# Nanobody mutations against a HipA N-terminal subdomain protein

The target was a bacterial HipA N-terminal subdomain 1 domain-containing protein.

Target sequence: MGRIANVYYQGRLAGELEEVSNVEYTFAYSESYLIDGVPISFLLPLRQEPYTSEELLPFFDNLVSEGWLQKMQSQYQNIDEHDRFGLLVSNGKDLVGAVTVEPREAEDGTEE

Starting nanobody, numbered sequentially along the chain: EVQLVESGGGLVQAGGSLRLSCVASGITLSKYLLAWYRQPPGNERDWVATIRRAGTYYADSVKGRFTVSRDNAKNTLYLQMNSLEPEDTATYYCWDFRNKIWGQGTLVTVSS

A model of the two together, with the target as the first chain:
Amino acid sequence: MGRIANVYYQGRLAGELEEVSNVEYTFAYSESYLIDGVPISFLLPLRQEPYTSEELLPFFDNLVSEGWLQKMQSQYQNIDEHDRFGLLVSNGKDLVGAVTVEPREAEDGTEE
Amino acid sequence: EVQLVESGGGLVQAGGSLRLSCVASGITLSKYLLAWYRQPPGNERDWVATIRRAGTYYADSVKGRFTVSRDNAKNTLYLQMNSLEPEDTATYYCWDFRNKIWGQGTLVTVSS
Repeated sequence: MGRIANVYYQGRLAGELEEVSNVEYTFAYSESYLIDGVPISFLLPLRQEPYTSEELLPFFDNLVSEGWLQKMQSQYQNIDEHDRFGLLVSNGKDLVGAVTVEPREAEDGTEE
Repeated sequence: EVQLVESGGGLVQAGGSLRLSCVASGITLSKYLLAWYRQPPGNERDWVATIRRAGTYYADSVKGRFTVSRDNAKNTLYLQMNSLEPEDTATYYCWDFRNKIWGQGTLVTVSS
């Protein structure tokens, strides 16, 4: 059960955020963005190696926390408020700051 | 018993090619986040390549020369290394982020 989201900075594709499992998250800048982009956060300096974490990476989790007043919207969306990745993606066009997040179709055949 | 077993290393002249394999036993390799690292003699372990559902990623020093791939049916991660240089001399390790295990390594020596 993996979910992938595209991450945009100022309307430009910056990279891909992936929930590999509920304890495995990764973000990587796209190759084209690394050429002349700016880091989306000081917590995520530009680098080619993917970032990995056992929880939603702090930068993205903070975007969810800053949007917590969207609790009514999450109830309408039928998303568990503890599902931080789901909250990020479902509100991805309404996040504060220059970052937007959009879901990418998860492929069939995800296995554990 | 859980193990990752690397193979395919050896002595090769500069400009040559090798294909490394990493076979899992006792576990299923993650389909989404697999990586190769290398440790030059007397130095720290360096990231080489990562394969994700979203794409493949390479350190600048190997980009265009190395290709990471996997065969889920054989539970095997591969690293195709072309145009080898003496600076590629290292013990190469595979890493499975989901299971948090390293292999024992396979030594690659590139002579000039």

All structures and binding outcomes here were computed predictions, not measurements.

## Trial 1: Leu33Phe/Tyr57Asp/Tyr58His

In the binder's CDR1, Leu33 grazed target Glu24 and Thr52. In CDR2, Tyr57 packed against target Ala28 and Pro50, and Tyr58 brushed Gln48. The predicted effect of Leu33Phe/Tyr57Asp/Tyr58His was a looser hold, so the starting design remained the parent sequence, the best so far and the basis for further mutation.

The variant could not be placed reliably on the target. Trading an aromatic ring for a carboxylate beside nonpolar residues may have cost packing, but the mutations were not tested separately.

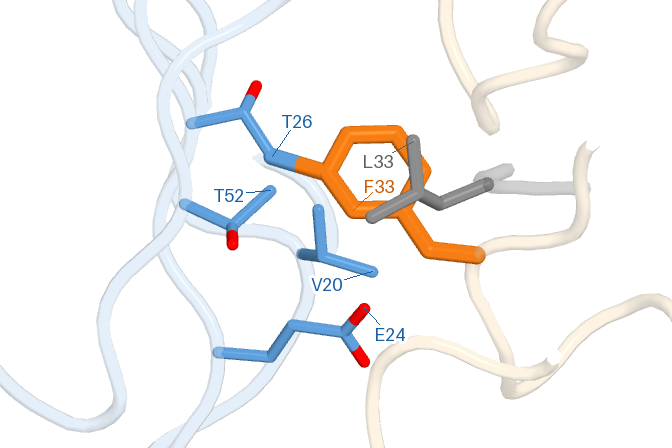
Leu33Phe, with the old side chain gray, the new one orange, and target Val20, Glu24, Thr26 and Thr52 blue. In every panel, a dashed line is a polar contact in that particular model; the description keeps to bonds found in a majority of the models.

## Trial 2: Gly55Arg

Binder Gly55, in CDR2, had no lasting target contact. Relative to the parent sequence, Gly55Arg was predicted to bind about the same and was not kept.

Arg55 formed a salt bridge with target Glu16 but approached the positively charged target Arg104. Binder Arg53 gained a salt bridge to Glu18, while binder Arg52 lost hydrogen bonds to Thr26 and the Glu16 backbone. Gains and losses plausibly cancelled.

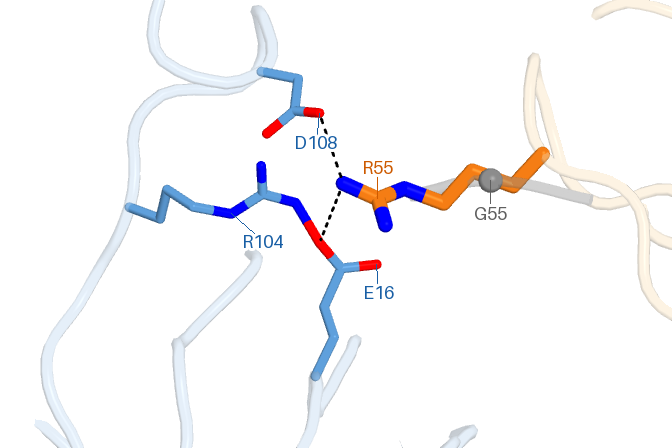
Gly55Arg with target Glu16, Arg104 and Asp108.

## Trial 3: Arg53Tyr

Binder Arg53, in CDR2, hydrogen-bonded to the target's Gly2 backbone and lay against Ile4. Compared with the parent sequence, the binder carrying Arg53Tyr showed essentially no change in predicted affinity and was set aside.

Tyr53 rested on target Gly2, Ile4 and Glu18, and the binder backbone at positions 53 and 54 hydrogen-bonded to Glu18. These gains may have been offset by losing the Gly2 bond and binder Tyr32's packing against target Val20.

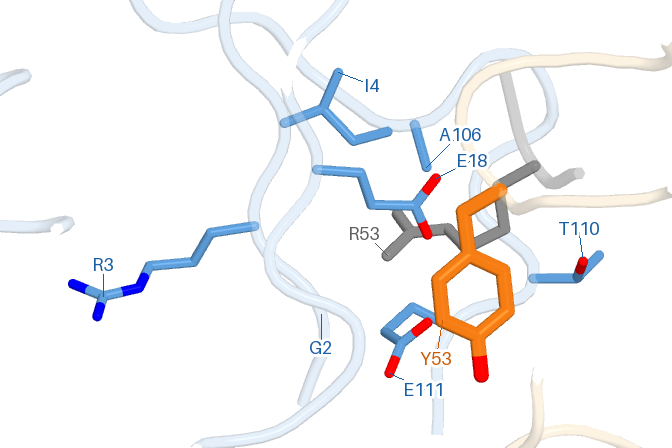
Arg53Tyr with target Gly2, Ile4 and Glu18.

## Trial 4: Arg98Gln

Binder Arg98, in CDR3, hydrogen-bonded through its backbone to target Glu24. When the binder took on Arg98Gln, its modelled engagement was impaired, and the mutation was dropped.

No dependable pose emerged. Glutamine can make the same backbone bond, so the cost may have come from removing positive charge near an acidic surface.

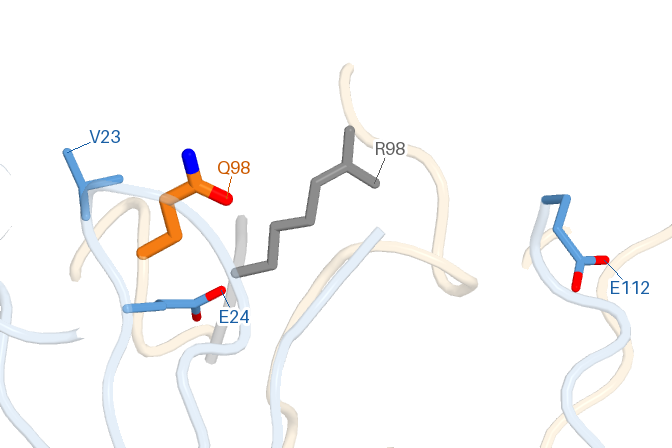
Arg98Gln with target Val23, Glu24 and Glu112.

## Trial 5: Lys31Arg/Tyr32Leu/Arg53Asn

In CDR1, Lys31 lay against target Glu111, while Tyr32 packed against target Val20 and Thr110 and hydrogen-bonded to the Thr110 and Glu111 backbone. Binder Arg53 touched target Gly2 and Ile4. With Lys31Arg/Tyr32Leu/Arg53Asn, the binder was expected to bind more avidly, and it became the parent sequence.

The pose shifted, leaving Arg31 and Leu32 only grazing target Met1 and Val20, respectively. Asn53 hydrogen-bonded to target Glu18 through side chain and backbone, and paired with the Glu107 backbone. Binder Arg52 and Ala54 also gained Glu18 contacts. A closer fit there may have helped, though no single mutation could be credited.

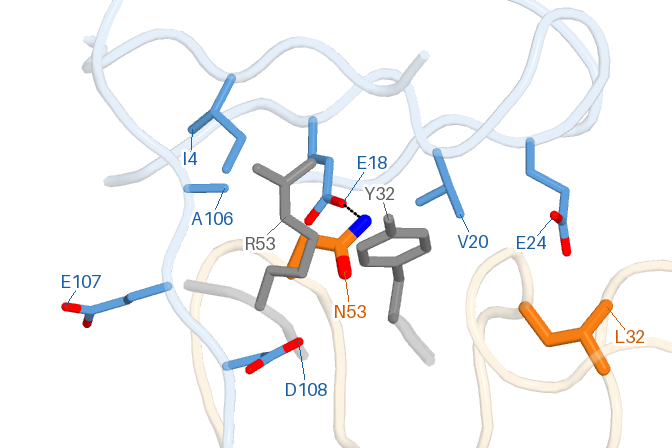
Arg53Asn and Tyr32Leu with target Glu18, Val20 and Glu107.

## Trial 6: Ala54Thr/Phe97Ala

In CDR2, Ala54 sat against target Ile4, its backbone hydrogen-bonded to Glu18 and Arg104. In CDR3, Phe97 covered target Thr52, Ser53 and Glu54. The predicted effect of Ala54Thr/Phe97Ala was a far looser hold, and the parent sequence stood.

There was no trustworthy pose. Branched threonine may have crowded a snug site, alanine may have left a gap where the ring had been, or both.

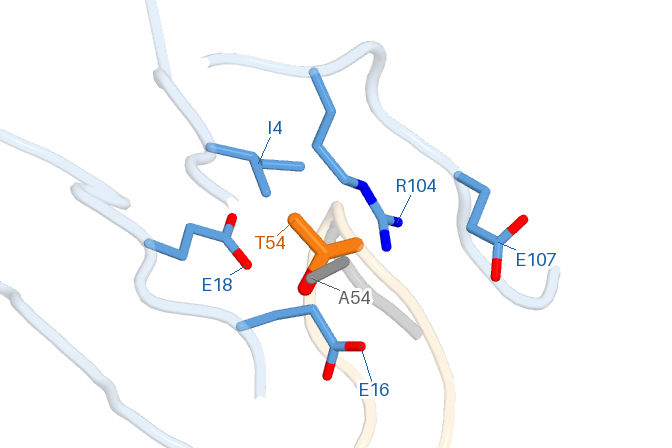
Ala54Thr laid onto the parent sequence's pose, with target Ile4, Glu18 and Arg104.

## Trial 7: Gly55Arg

Binder Gly55 now brushed target Glu107. Relative to this parent sequence, Gly55Arg was predicted to bind far worse and was discarded.

Without a reliable pose, contacts could not explain why a previously neutral mutation became costly. Possibly the shifted loop left little room for arginine, with binder Arg52 already salt-bridged to target Glu16.

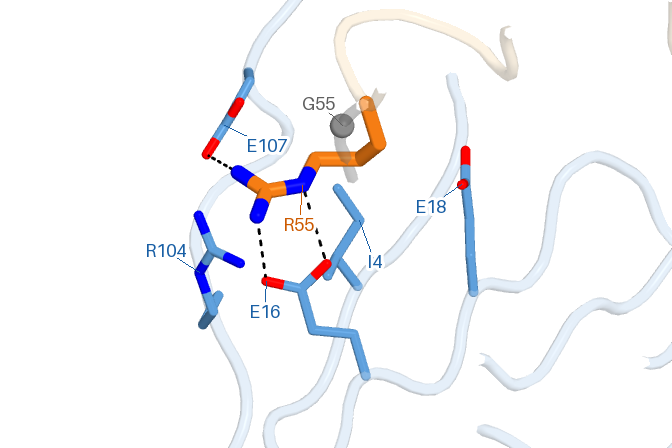
Gly55Arg with target Glu16, Arg104 and Glu107.

## Trial 8: Asn53Arg/Ala54Arg

Binder Asn53 bonded to target Glu18 and Glu107, and binder Ala54 contacted Ile4, Glu18 and Arg104. Compared with the parent sequence, the binder carrying Asn53Arg/Ala54Arg showed a large loss of predicted affinity and was not kept.

Its placement was uncertain. Arginine had been accommodated at position 53 before, which cast suspicion on bulk at 54 or on repulsion among consecutive arginines at 52 to 54.

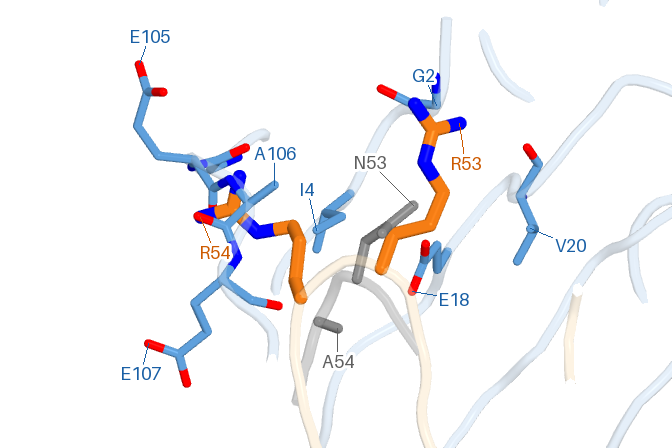
Asn53Arg/Ala54Arg laid onto the parent sequence's pose, with target Ile4, Glu18, Arg104 and Glu107.

## Trial 9: Arg31Tyr/Arg52Phe/Tyr57Ile

Binder Arg31 grazed target Met1. In CDR2, Arg52 salt-bridged target Glu16 and Glu18 and hydrogen-bonded to Thr26, while binder Tyr57 covered Ala28 and Pro50. When the binder took on Arg31Tyr/Arg52Phe/Tyr57Ile, its computed engagement was severely impaired, so the parent sequence stayed.

No pose was convincing. Phenylalanine could not replace arginine's polar bonds, and isoleucine lacked tyrosine's flat face; either might have contributed.

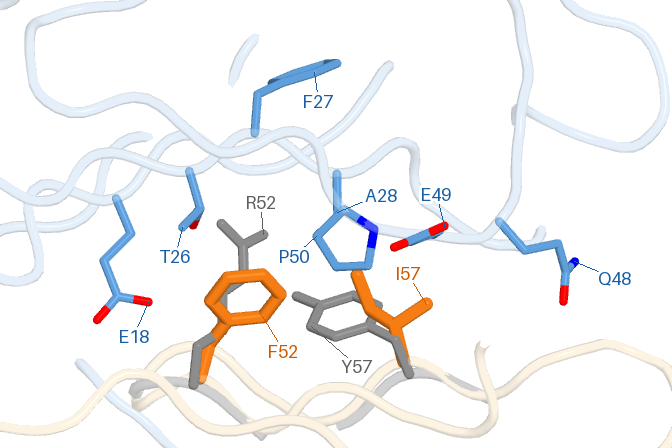
Arg52Phe and Tyr57Ile laid onto the parent sequence's pose, with target Glu18, Thr26, Ala28 and Pro50.

## Trial 10: Arg52Thr/Asn53Arg

Binder Arg52 engaged target Glu16, Glu18 and Thr26, and binder Asn53 held Glu18 and Glu107. With Arg52Thr/Asn53Arg, the binder was predicted to bind more avidly, and both mutations were carried forward.

Binder Thr52 hydrogen-bonded to target Glu18, Arg53 returned to the target's Gly2 backbone, and binder Tyr57 gained a hydrogen bond to Glu16. The pair may have eased crowding while preserving the loop's positive charge. Even a richly connected residue proved replaceable.

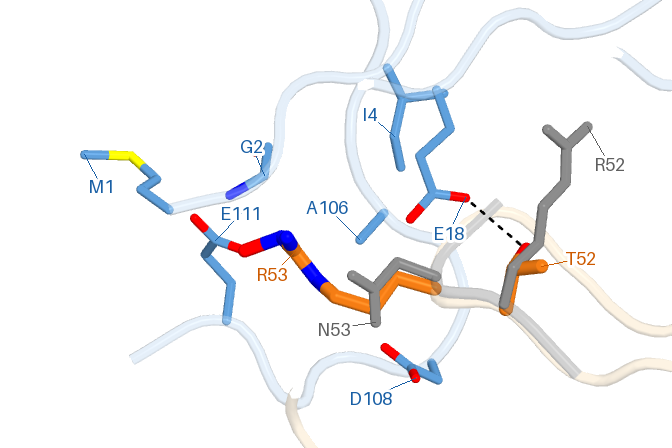
Arg52Thr/Asn53Arg with target Gly2, Ile4 and Glu18.

## Trial 11: Gly55Arg

Binder Gly55 again lacked a persistent target contact. The predicted effect of Gly55Arg was a tighter hold, and it joined the parent sequence.

Arg55 packed against and salt-bridged target Glu16, although still near Arg104. Binder Ile51 and Thr52 gained contacts with target Thr110, and binder Leu32 settled against Val20. Both earlier attempts had arginine at position 52, so its removal may have freed Glu16 for Arg55. The same mutation had thus been neutral, harmful and helpful in different backgrounds.

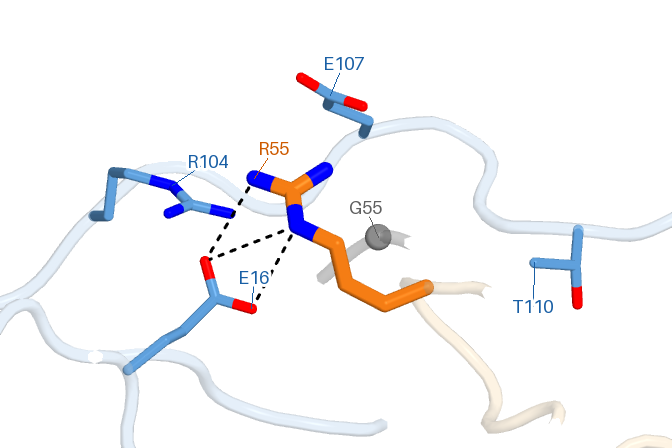
Gly55Arg with target Glu16, Arg104 and Thr110.

## Trial 12: Leu33Asn

Binder Leu33 now packed across Glu24, Thr26 and Thr52 on the target's strands. Relative to the parent sequence, Leu33Asn was predicted to bind far worse and was rejected.

Asn33 only skimmed target Val20, Glu24 and Thr26. Binder Leu32 lost its Val20 packing, and binder Thr52 lost its bonds to Glu18 and Thr110. Leucine probably suited the nonpolar parts of the target's threonines and glutamate, steadying neighbouring contacts as polar asparagine could not.

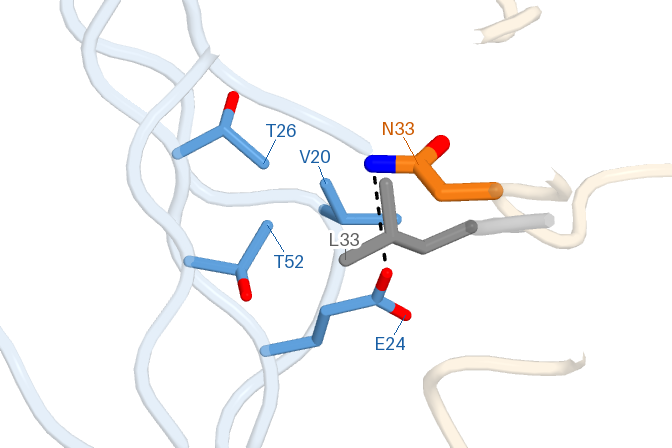
Leu33Asn with target Val20, Glu24, Thr26 and Thr52.

## Trial 13: Ser30Gln/Arg98Lys

Ser30, in CDR1, had no stable target contact, while binder Arg98 lay against target Glu24. Compared with the parent sequence, the binder carrying Ser30Gln/Arg98Lys showed a gain in predicted affinity and replaced it.

Gln30 likewise found no steady partner, but Lys98 packed against target Val23 and Glu24. Binder Phe97 gained packing against Glu24 and Ser53, and the binder's Arg53 backbone bonded to Glu18. The contacts suggested that lysine fitted better while retaining the charge, though its effect was not isolated.

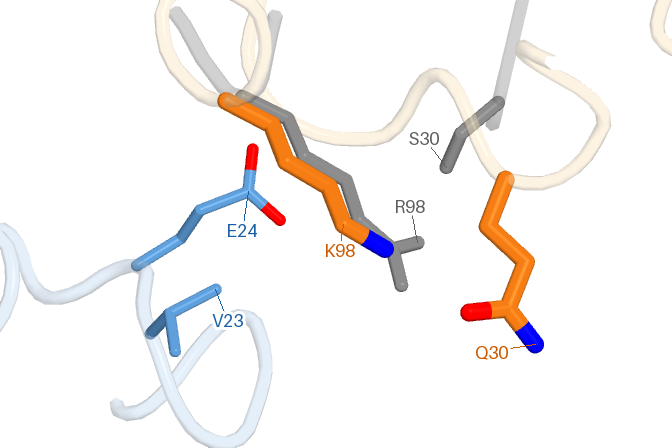
Ser30Gln/Arg98Lys with target Val23 and Glu24.

## Trial 14: Arg55Gly/Phe97Ala/Lys98Arg

Binder Arg55 salt-bridged target Glu16, Phe97 spanned target Glu24, Thr52, Ser53 and Glu54, and Lys98 touched target Val23 and Glu24. When the binder took on Arg55Gly/Phe97Ala/Lys98Arg, its modelled engagement was greatly impaired, and the parent sequence was retained.

The pose shifted, with Gly55 merely brushing target Glu107, and Ala97 and Arg98 grazing target Glu24. Binder Leu32, Leu33 and Tyr37 also lost packing, suggesting that the disturbance spread across the interface.

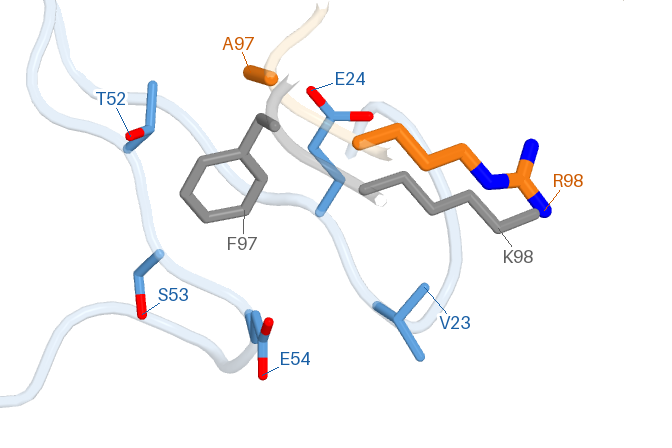
Phe97Ala and Lys98Arg with target Val23, Glu24, Thr52, Ser53 and Glu54.

## Trial 15: Arg55Gly/Phe97Ala

This trial left binder Lys98 alone, changing Arg55 beside target Glu16 and Phe97 over target Glu24 and Thr52 to Glu54. With Arg55Gly/Phe97Ala, the binder was expected to bind far less avidly and was not kept.

Again the pose moved, both new residues made only glancing contact, and binder Leu32, Leu33 and Tyr37 lost packing. A large loss therefore did not require Lys98Arg. Removing the salt bridge and ring together seemed sufficient, although the ring's own share remained unknown.

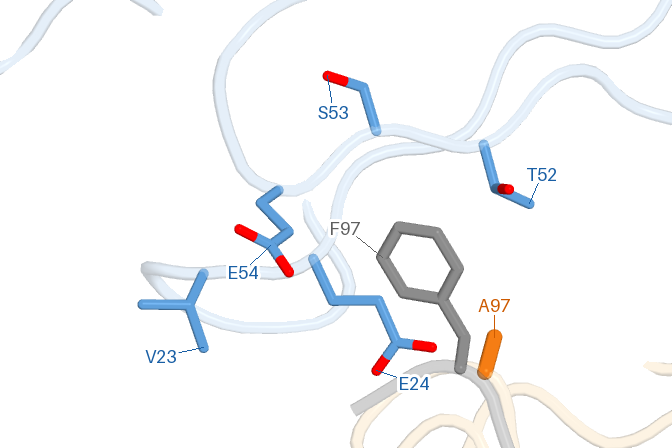
Phe97Ala with target Glu24, Thr52, Ser53 and Glu54.

## Trial 16: Thr52Arg/Ala54Val

Binder Thr52 hydrogen-bonded to target Glu18 and Thr110 and touched Val20. Binder Ala54 sat against target Ile4, its backbone bonded to Glu18. The predicted effect of Thr52Arg/Ala54Val was a much looser hold, leaving the parent sequence unchanged.

The variant had no dependable pose. Arg52 may have competed with binder Arg55 for target Glu16, or valine may have been too bulky beside Ile4.

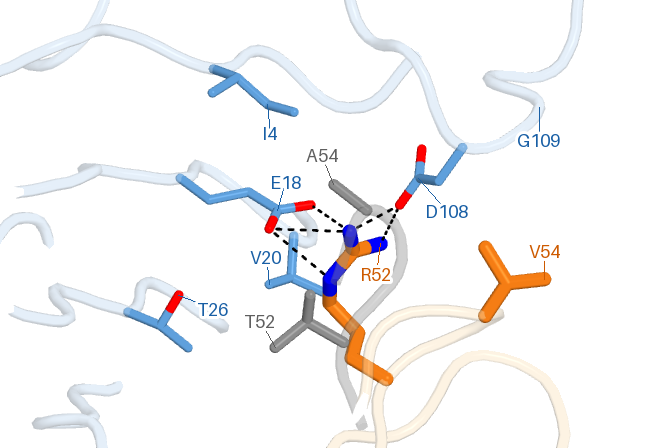
Thr52Arg/Ala54Val laid onto the parent sequence's pose, with target Ile4, Glu18, Val20 and Thr26.

## Trial 17: Arg55His/Lys98Asn

Binder Arg55 paired with target Glu16, and binder Lys98 lay along Val23 and Glu24. Relative to the parent sequence, Arg55His/Lys98Asn was predicted to bind worse and was dropped.

His55 scarcely reached target Glu16 and Glu18, Asn98 packed only against target Glu24, and binder Ile51 and Thr52 lost their Thr110 contacts. Shorter, largely uncharged side chains probably suited these acidic sites less well.

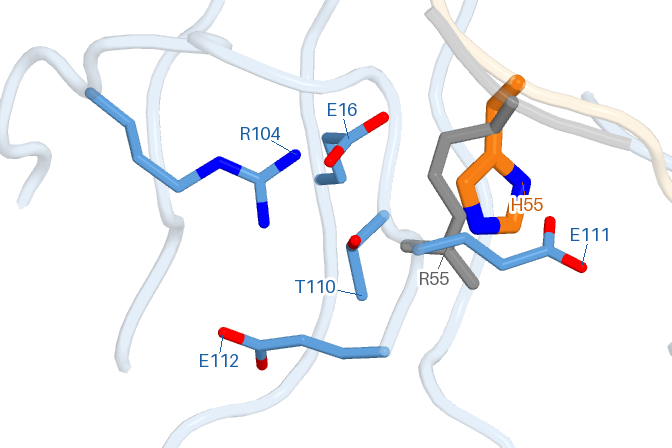
Arg55His with target Glu16, Arg104 and Thr110.

## What the target wants from a binder

The best design came from trial 13 and was predicted to bind far better than the start, with a confidently modelled interface. It carried Ser30Gln/Lys31Arg/Tyr32Leu/Arg52Thr/Gly55Arg/Arg98Lys.

Final sequence: EVQLVESGGGLVQAGGSLRLSCVASGITLQRLLLAWYRQPPGNERDWVATITRARTYYADSVKGRFTVSRDNAKNTLYLQMNSLEPEDTATYYCWDFKNKIWGQGTLVTVSS

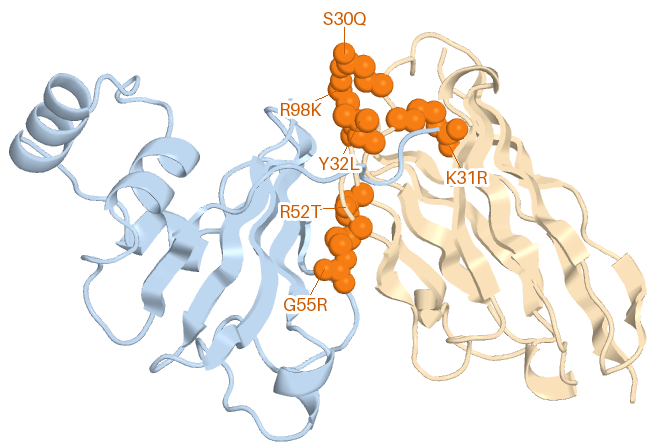
The final complex, with the target pale blue, the binder pale orange and side chains differing from the start as orange spheres.

The predictions favored carefully placed positive charge against this acidic target. In CDR2, that meant small, polar Thr52 bonded to target Glu18, Arg53 reaching target Gly2 and Glu111, compact Ala54 against target Ile4, and Arg55 paired with target Glu16. In CDR3, they favored a positive residue at 98, with lysine in the best design.

They also favored nonpolar packing: Leu33 and Phe97 on the target's strands, and Tyr57 on target Ala28 and Pro50. Framework Tyr37, Trp47 and Asp60 contacted target Gln48 to Pro50, while binder Lys63 and Lys100 salt-bridged target Glu31 and Glu54, respectively, although none of these was varied.

The predictions argued against asparagine at 33, glutamine at 98, and adding Arg55 while Arg52 remained. Enlarging Ala54 or removing the rings at 57 and 97 also looked best avoided, though that evidence came only from combined mutations.